# Fitting an antibody to a Thermotoga DUF234 protein

The surface this antibody covers centres on a helix of charged and hydrophobic side chains, flanked by loops. It belongs to a DUF234 domain-containing protein from Thermotoga.

Target: MYVCKHCGSAMNKDVEIDIVGIKGNTLYVGECKWSNKKIDVRVLDRLRSKVPYLLKDLQVDNLSVVYYLFSRSGFDGLKETEEVKLVELKDLFR

Starting antibody Fv: VH: QVQLQQPGTELVNPGASLKMSCKTSGYGVTDLLIHWVKQTPGQGLEWIGAILMFNESSSYSQKFKGKATLTTDTSSSTAYMQLSSLTSEDSAVYYCARDHFDFLDYWGQGTSVTVSS VL: QIVLTQSPSSLAVSVGEKVTLSCKSSQSLYDDDENKNLLAWYQQKSGRSPKLLLHWASTRASGVPDRFTGSGSGTDFTLTISSVKAEDLAVYYCQQTYTSHYTFGGGTKLEIK

Predicted complex (target, then binder):
């Protein structure tokens, strides 16, 4: 699965988020990594640390947050949960 | 400001296990990414692994798989590392450190582990 | 695994002198996705934990004096102390964060004559 980075990105001078969307009371944020490197825990940590800046820009609070990580090359050490979704290229070609 | 508190010294017997703590505190930081690093005089600094307090996602150096187990207790804001089957080669100073954008910006004071011979 | 080689292993200088420390990586640390060199420098004084000096090769951490500068790209990196103070007595480590399995250089011990 692929999402247009510039169509859904939120920006301020300190942060960039690849995917941003709101539906109901849920904020969806995501990062897409196209490299040969696996996505590890640092990518999730970095994405989570950007959310407070995004919420300030959007002037909203009290949203539930769901994190999406899209990897060409897979994941290392990450747990998929209700709040964290892991998407691999291989899942598109089963 | 983030603070990481570790016990100062542990003396343990060979073959035992040791679980050491890294208590985190500070303004606005309750779900950190915590790394563990081993330091010996001859080998310098060696990365052991990392754990995300948010959901216990973790990764390990291949050298330390089977030796180290990382856990967290979010209710007490504490990260733990357990070392198993201790030998004299495990005698070292062990640091916990906070990862921020791929760099270790806050470090605990270190736990000095001595495995008696 | 990425190997970092630091040189010299030790050196002694007088207060006020300029110091240049080298860190060489077995592979490029330049990340095209972030347009950054994923290298950090740490200072460790005797009996203390490491302290972050620089990240992204050349960005000073908060509170680090201007006399500490970082330069280099790809595989060759340099830490420069423009005018050494007595308090700079320490071991200096470089670290790569290009891969999830962090590695450190062997360190350079800076002594004050």
């Amino acid at each position: 699965m692929y999402v247009c980075k510039h169509c859904g990105s939120a920006m301020n001078k300190d942060v960039e988020i690849d995917i941003v969307g709101i539906k109901g009371n849920t904020l969806y944020v995501g990062e897409c990594k196209w490299s040969n490197k696996k996505i590890d825990v640092r990518v999730l940590d970095r994405l989570r640390s950007k959310v407070p800046y995004l919420l300030k820009d959007l002037q909203v609070d009290n949203l539930s947050v769901v994190y999406y990580l899209f990897s060409r090359s897979g994941f290392d050490g990450l747990k998929e949960t209700e709040e964290v979704k892991l998407v691999e290229l291989k899942d598109l070609f089963r | 400001q983030v603070q990481l508190q570790q016990p100062g010294t542990e003396l343990v017997n060979p073959g035992a296990s040791l679980k050491m703590s890294c208590k985190t505190s500070g303004y606005g930081v309750t779900d950190l990414l915590i790394h563990w690093v081993k330091q010996t005089p001859g080998q310098g600094l060696e990365w052991i692994g990392a754990i995300l307090m948010f959901n216990e996602s973790s990764s390990y150096s291949q050298k330390f798989k089977g030796k180290a187990t990382l856990t967290t207790d979010t209710s007490s804001s504490t990260a733990y590392m357990q070392l198993s089957s201790l030998t004299s080669e495990d005698s070292a100073v062990y640091y916990c450190a906070r990862d921020h954008f791929d760099f270790l910006d806050y470090w605990g004071q270190g736990t000095s582990v001595t495995v008696s011979s | 695994q990425i190997v970092l080689t630091q040189s010299p292993s030790s050196l002694a200088v007088s207060v006020g002198e300029k110091v240049t420390l080298s860190c060489k990586s077995s592979q490029s640390l330049y990340d095209d996705d972030e347009n950054k060199n994923l290298l950090a420098w740490y200072q460790q004084k005797s009996g203390r934990s490491p302290k972050l000096l620089l990240h992204w090769a050349s960005t000073r951490a908060s509170g680090v004096p201007d006399r500490f500068t970082g330069s280099g790209s790809g595989t060759d990196f340099t830490l420069t102390i423009s005018s050494v103070k007595a308090e700079d007595l320490a071991v200096y480590y470089c670290q790569q964060t290009y891969t999830s399995h962090y590695t450190f250089g062997g360190g350079t011990k800076l002594e004050i004559k």

Every structure and binding outcome here is computed, not measured. H: and L: mark the antibody's heavy and light chains, target residues have no prefix, and numbering is sequential along each chain. Each variant is made from, and compared with, the best design so far, called the parent sequence.

## H:D31E, H:D99N, L:Y98W

H:D31 pairs with R48, H:D99 sits near the like-charged D45, and L:Y98 contacts K37. What do three conservative substitutions achieve?

Prediction: The effect is neutral, and the parent sequence stays. H:E31 keeps the salt bridge, H:N99 removes the like-charge pairing, and L:W98 still meets K37. Contacts lost at H:S57 and H:D102 may offset any gain.

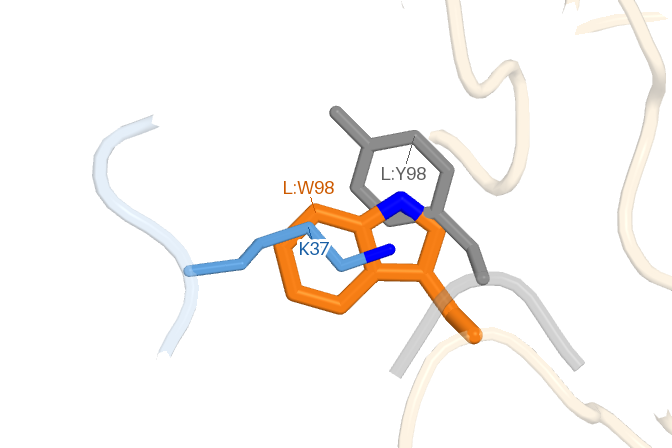
L:Y98W beside K37, with the old side chain gray, the new orange and target residues blue. Only one of the repeated predictions is pictured each time, with dashes for its possible hydrogen bonds; the discussion ignores those that don't recur across predictions.

## H:N55A, H:E56G, H:D102N, L:T97S

H:N55 and H:E56 graze K79, H:D102 forms salt bridges with R42 and R46, and the L:T97 backbone hydrogen-bonds to R42. What follows from replacing all four?

Prediction: The effect is strongly negative. The antibody cannot be placed reliably, so contacts offer no explanation.

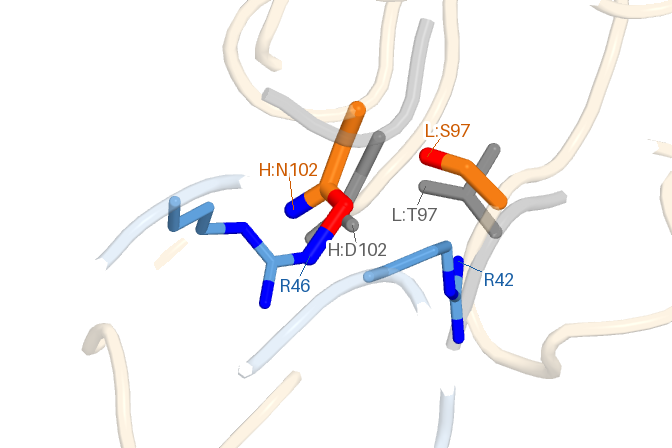
H:D102N and L:T97S with R42 and R46.

## H:F54M, H:F101N, L:S100A

H:F54 rests against R48, E83 and V84, H:F101 against R46, and L:S100 against D40. How does removing two rings and a hydroxyl play out?

Prediction: A positive effect makes this the parent sequence. H:M54 reaches L44, R48 and Y67, perhaps because flexible methionine fits where a ring cannot. H:N55 gains a hydrogen bond to the K79 backbone, H:N101 only brushes R46, and L:A100 stays against D40.

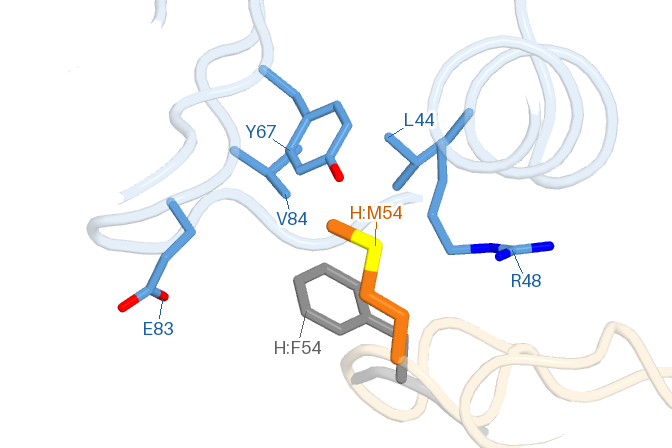
H:F54M among L44, R48, Y67, E83 and V84.

## H:L33F, H:L52A, H:D102T

H:L33 lies on V41, R42 and D45, H:L52 on L44 and D45, and H:D102 pairs with R42 and R46. What if one leucine grows, the other shrinks and the charge goes?

Prediction: The effect is negative. The antibody shifts, H:F33 misses V41, H:A52 and H:T102 make little contact, and H:M54 leaves L44 and Y67. Lost packing probably outweighs new hydrogen bonds to D45.

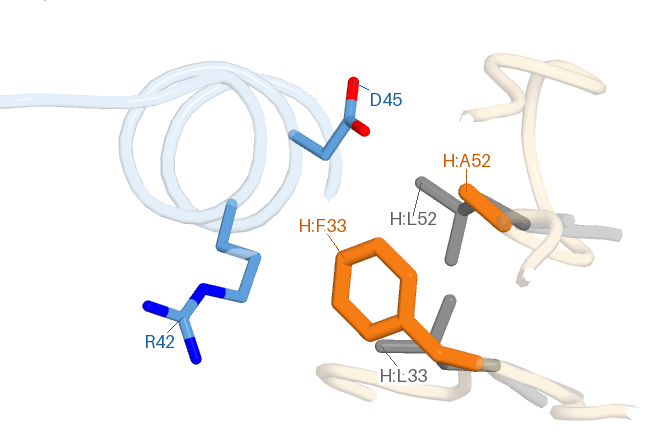
H:L33F and H:L52A near R42 and D45, with the old binder overlaid on the new pose.

## H:L33F, H:S57N, H:D102Y, L:E34K

H:L33 and H:D102 contact the helix, H:S57 meets L78 and the K79 backbone, and L:E34 pairs with K33. How do added bulk and a reversed charge fare?

Prediction: Here the effect is strongly negative. In a shifted pose, H:N57 loses the loop, H:Y102 forms no salt bridges, and L:K34 approaches R46, which likely repels it.

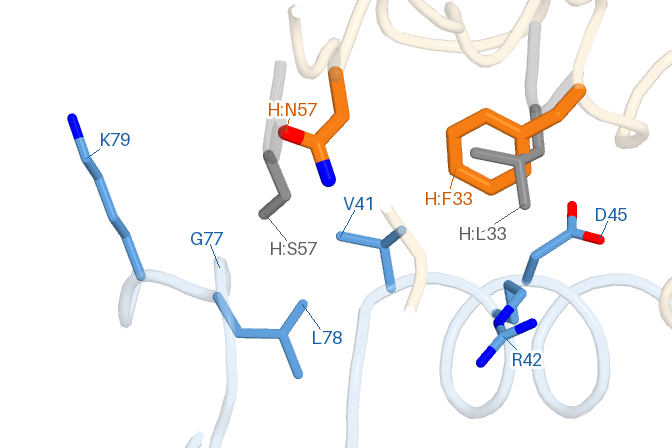
H:L33F and H:S57N with V41, D45, L78 and K79.

## H:S58F, H:D102W, L:Y102G

H:S58 shares a backbone hydrogen bond with G77, while H:D102 and L:Y102 both hold R42. What comes of adding two aromatic residues and removing another?

Prediction: The net effect is negative. H:W102 covers R42, V43 and R46, but apparently cannot make up for losses that include the G77 bond and the tyrosine's hold on R42.

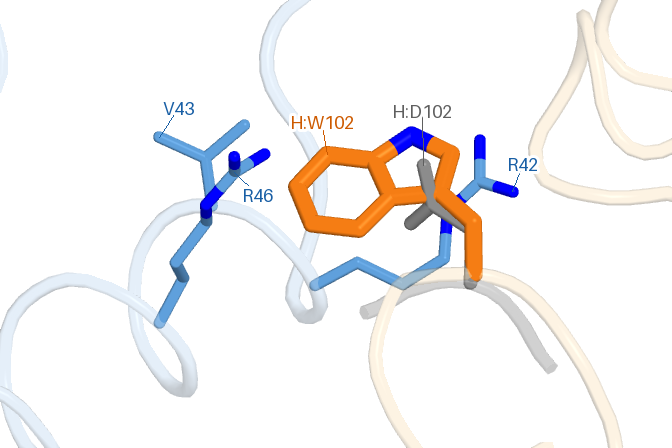
H:D102W with R42, V43 and R46.

## H:L32N, H:D102N, L:H101R

H:L32 skims D45, L:H101 skims D76, and H:D102 bridges to R42 and R46. What do two amides and an arginine bring?

Prediction: Their effect is positive, and all three carry forward. H:N32 hydrogen-bonds to D45 and leans on R48, while L:R101 forms a salt bridge with D76. H:N102 still touches R42, and L:E34 now pairs with R46, plausibly compensating for the lost acid.

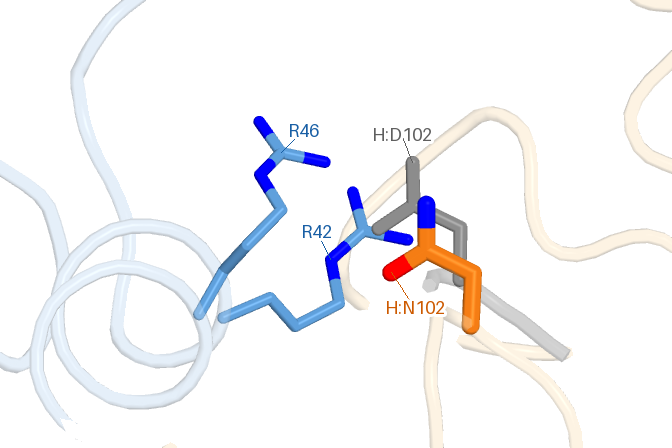
H:D102N beside R42 and R46.

## H:S59T, L:K36R, L:Y98L

H:S59 lightly touches V41, D76 and G77, L:Y98 now only grazes K37 and R42, and L:K36 has no stable contact. Do substitutions here matter?

Prediction: The effect is positive, giving a new parent sequence. The L:L98 backbone hydrogen-bonds to R42, so leucine may help its loop settle. The other two substitutions add no contacts.

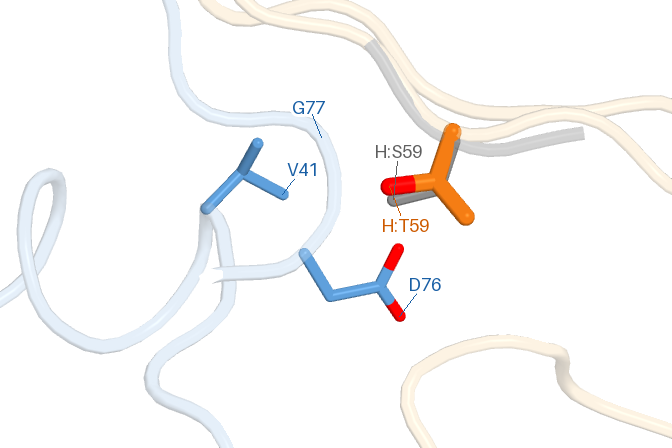
H:S59T near V41, D76 and G77.

## H:L33T, H:D99Y, L:D31E

H:L33 covers V41, R42 and D45, H:D99 brushes the latter two, and L:D31 pairs with K37. How does the interface respond?

Prediction: A strongly negative effect follows. H:T33 hydrogen-bonds to D45 and H:Y99 lies against it, but L:E31 loses K37 and H:M54 leaves L44 and Y67. The new contacts seem a poor exchange.

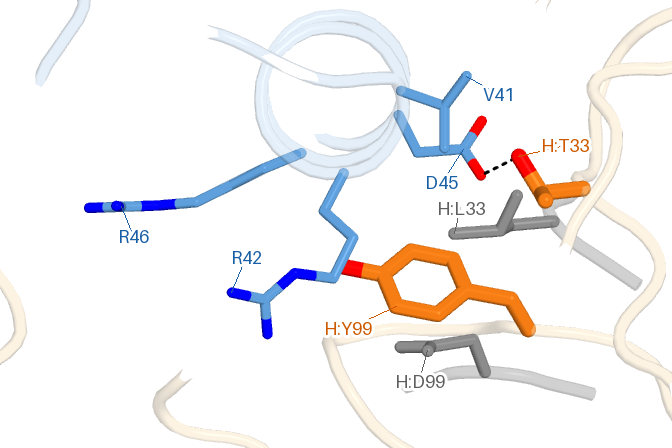
H:L33T and H:D99Y with V41, R42, D45 and R46.

## H:L33N, H:S58T, L:L98Y

H:L33 sits on the helix, while H:S58 and L:L98 make backbone hydrogen bonds to G77 and R42 respectively. What do an amide, a threonine and the returning tyrosine do?

Prediction: Together their effect is strongly negative. L:Y98 bonds to K37 and R42, but H:N33 scarcely meets the helix and H:T58 loses the G77 bond. Either loss could be responsible.

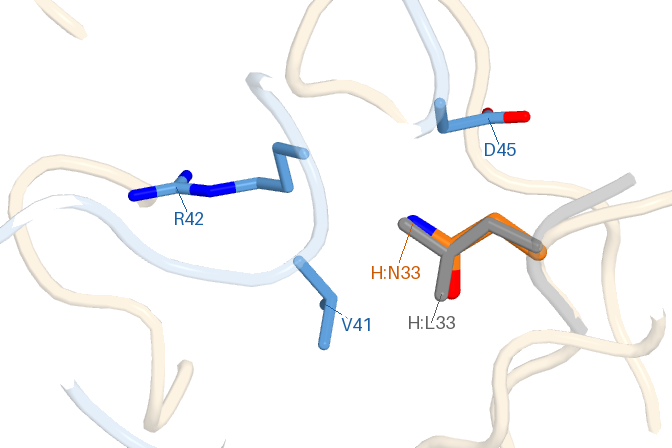
H:L33N facing V41, R42 and D45.

## H:L52V, H:F103Y, L:T97S

H:L52 contacts L44 and D45, H:F103 has no consistent target partner, and L:T97 bonds to R42. Do close chemical relatives change anything?

Prediction: The effect is neutral, so none is kept. H:V52 meets V41 instead, possibly an even trade, and L:S97 retains the backbone bond.

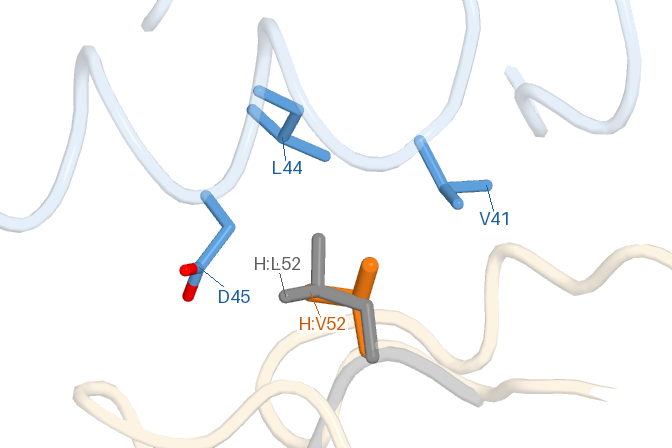
H:L52V with V41, L44 and D45.

## H:S58N, L:T97W, L:Y102N

H:S58 bonds to G77, L:T97 bonds to R42, and L:Y102 lies against that arginine. What happens as aromatic bulk moves along the light-chain loop?

Prediction: The effect is strongly negative. Both backbone bonds survive and L:W97 meets R42, but L:N102 and H:N102 no longer pack there, suggesting that the arginine's surroundings are disrupted.

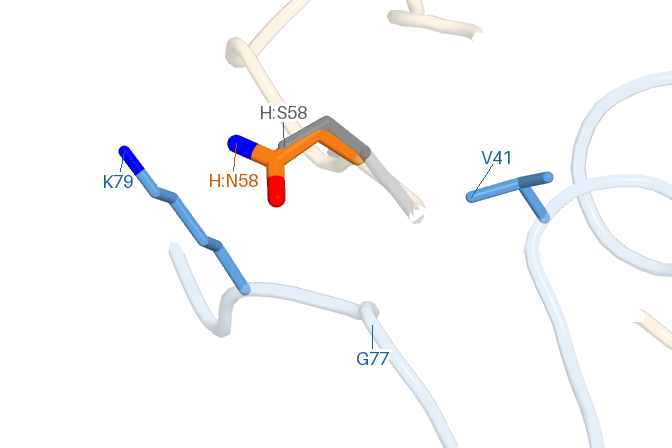
H:S58N near V41, G77 and K79.

## H:D31S, H:M53L, L:L38E, L:T97S

H:D31 now only brushes R48, H:M53 and L:L38 lack stable target contacts, and L:T97 bonds to R42. What comes of changing them together?

Prediction: With a positive effect, this becomes the parent sequence. The contacts do not explain why: the substituted residues gain none, and L:R36 ends up near the like-charged R46.

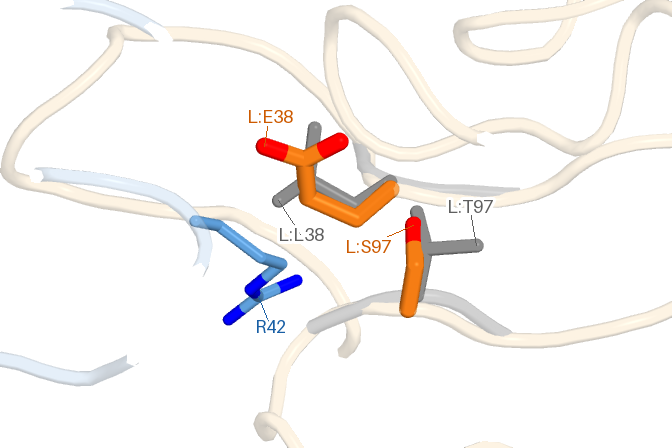
L:T97S and L:L38E with R42.

## H:N55W, H:E56R, H:D99R, L:D33L

H:N55 bonds to the K79 backbone, H:E56 grazes K79, H:D99 grazes R42 and D45, and L:D33 bonds to S35. How is a bulkier, less acidic antibody received?

Prediction: The effect is strongly negative, and no dependable pose emerges. Added positive charge may suit this basic surface poorly.

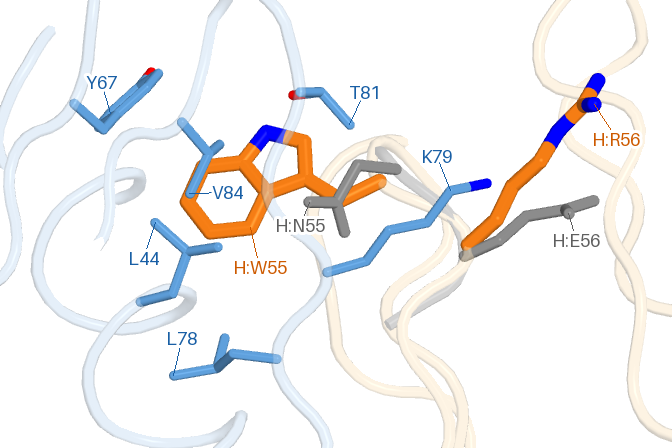
H:N55W and H:E56R, overlaid on the earlier pose, near L44, K79, T81 and V84.

## H:T30I, L:L98M, L:Y102L

H:T30 makes a backbone hydrogen bond to R48, L:L98 makes one to R42, and L:Y102 rests on R42. What do these aliphatic replacements offer?

Prediction: Their effect is negative. All three interactions fade, which seems to cost more than H:N102 and L:A100 recover through new hydrogen bonds.

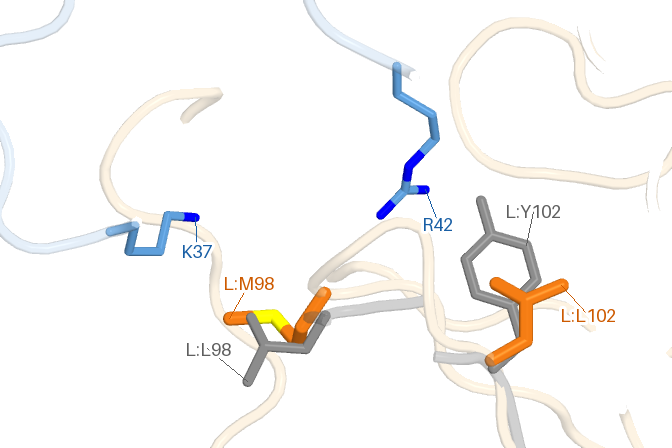
L:L98M and L:Y102L with K37 and R42.

## H:L33M, L:D31Y, L:Y102H

H:L33 covers V41, R42 and D45, L:D31 pairs with K37, and L:Y102 supports R42. How do methionine, tyrosine and histidine compare?

Prediction: The effect is negative. H:M33 keeps leucine's partners, so the cost may lie in the lost K37 salt bridge, the faint contact of L:H102 with R42, or the broken bond between H:N32 and D45.

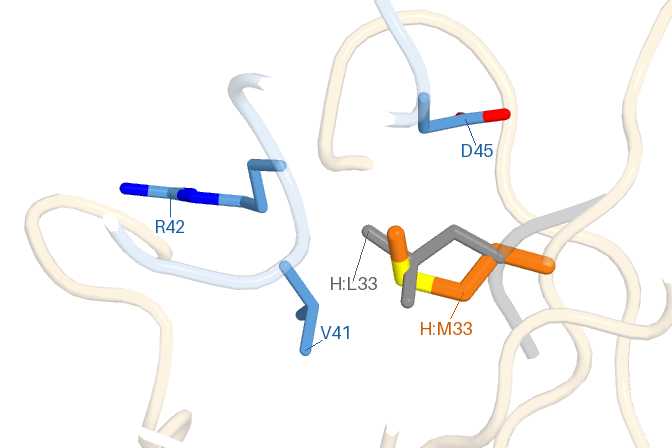
H:L33M against V41, R42 and D45.

## The resulting design

The best design is the variant adding H:D31S, H:M53L, L:L38E and L:T97S. It inherits H:L32N, H:F54M, H:S59T, H:F101N, H:D102N, L:K36R, L:Y98L, L:S100A and L:H101R. Relative to the start, the predicted effect is strongly positive, and the interface is modelled with confidence.

Final sequence: VH: QVQLQQPGTELVNPGASLKMSCKTSGYGVTSNLIHWVKQTPGQGLEWIGAILLMNESSTYSQKFKGKATLTTDTSSSTAYMQLSSLTSEDSAVYYCARDHNNFLDYWGQGTSVTVSS VL: QIVLTQSPSSLAVSVGEKVTLSCKSSQSLYDDDENRNELAWYQQKSGRSPKLLLHWASTRASGVPDRFTGSGSGTDFTLTISSVKAEDLAVYYCQQSLTARYTFGGGTKLEIK

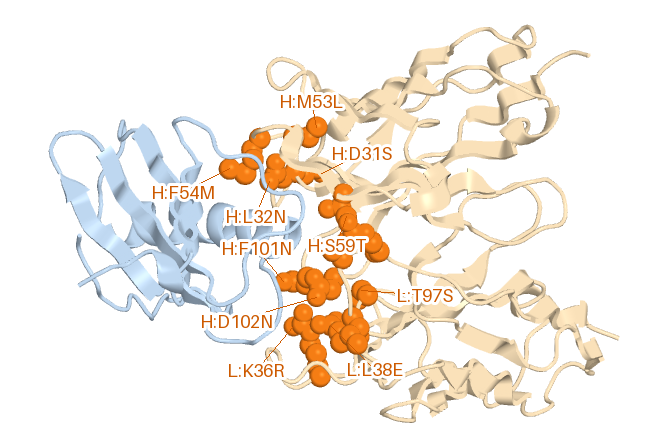
The final complex, with the target pale blue, the antibody pale orange and changed side chains as orange spheres.

## What this target wants

Substitutions always come in groups here, so preferences at single positions are inferences.

On the helix, the predictions favor aliphatic side chains: H:L33, H:L52 and H:M54 together cover V41, L44 and nearby Y67, while polar H:N32 bonds to D45. Around R42 they favor the L:Y102 ring, compact H:N102, and backbone bonds from L:S97 and L:L98.

At the edges they favor complementary charges, with L:D31 facing K37, L:E34 facing R46 and L:R101 facing D76. The small polar residues H:N55, H:S57 and H:S58 secure the backbone at K79 and G77.

The predictions argue against replacing H:L33, H:S58 or L:Y102, since every variant doing so falls behind. They also discourage pulling H:M54 away from L44 and Y67, or turning acids that face this basic surface into lysine or arginine.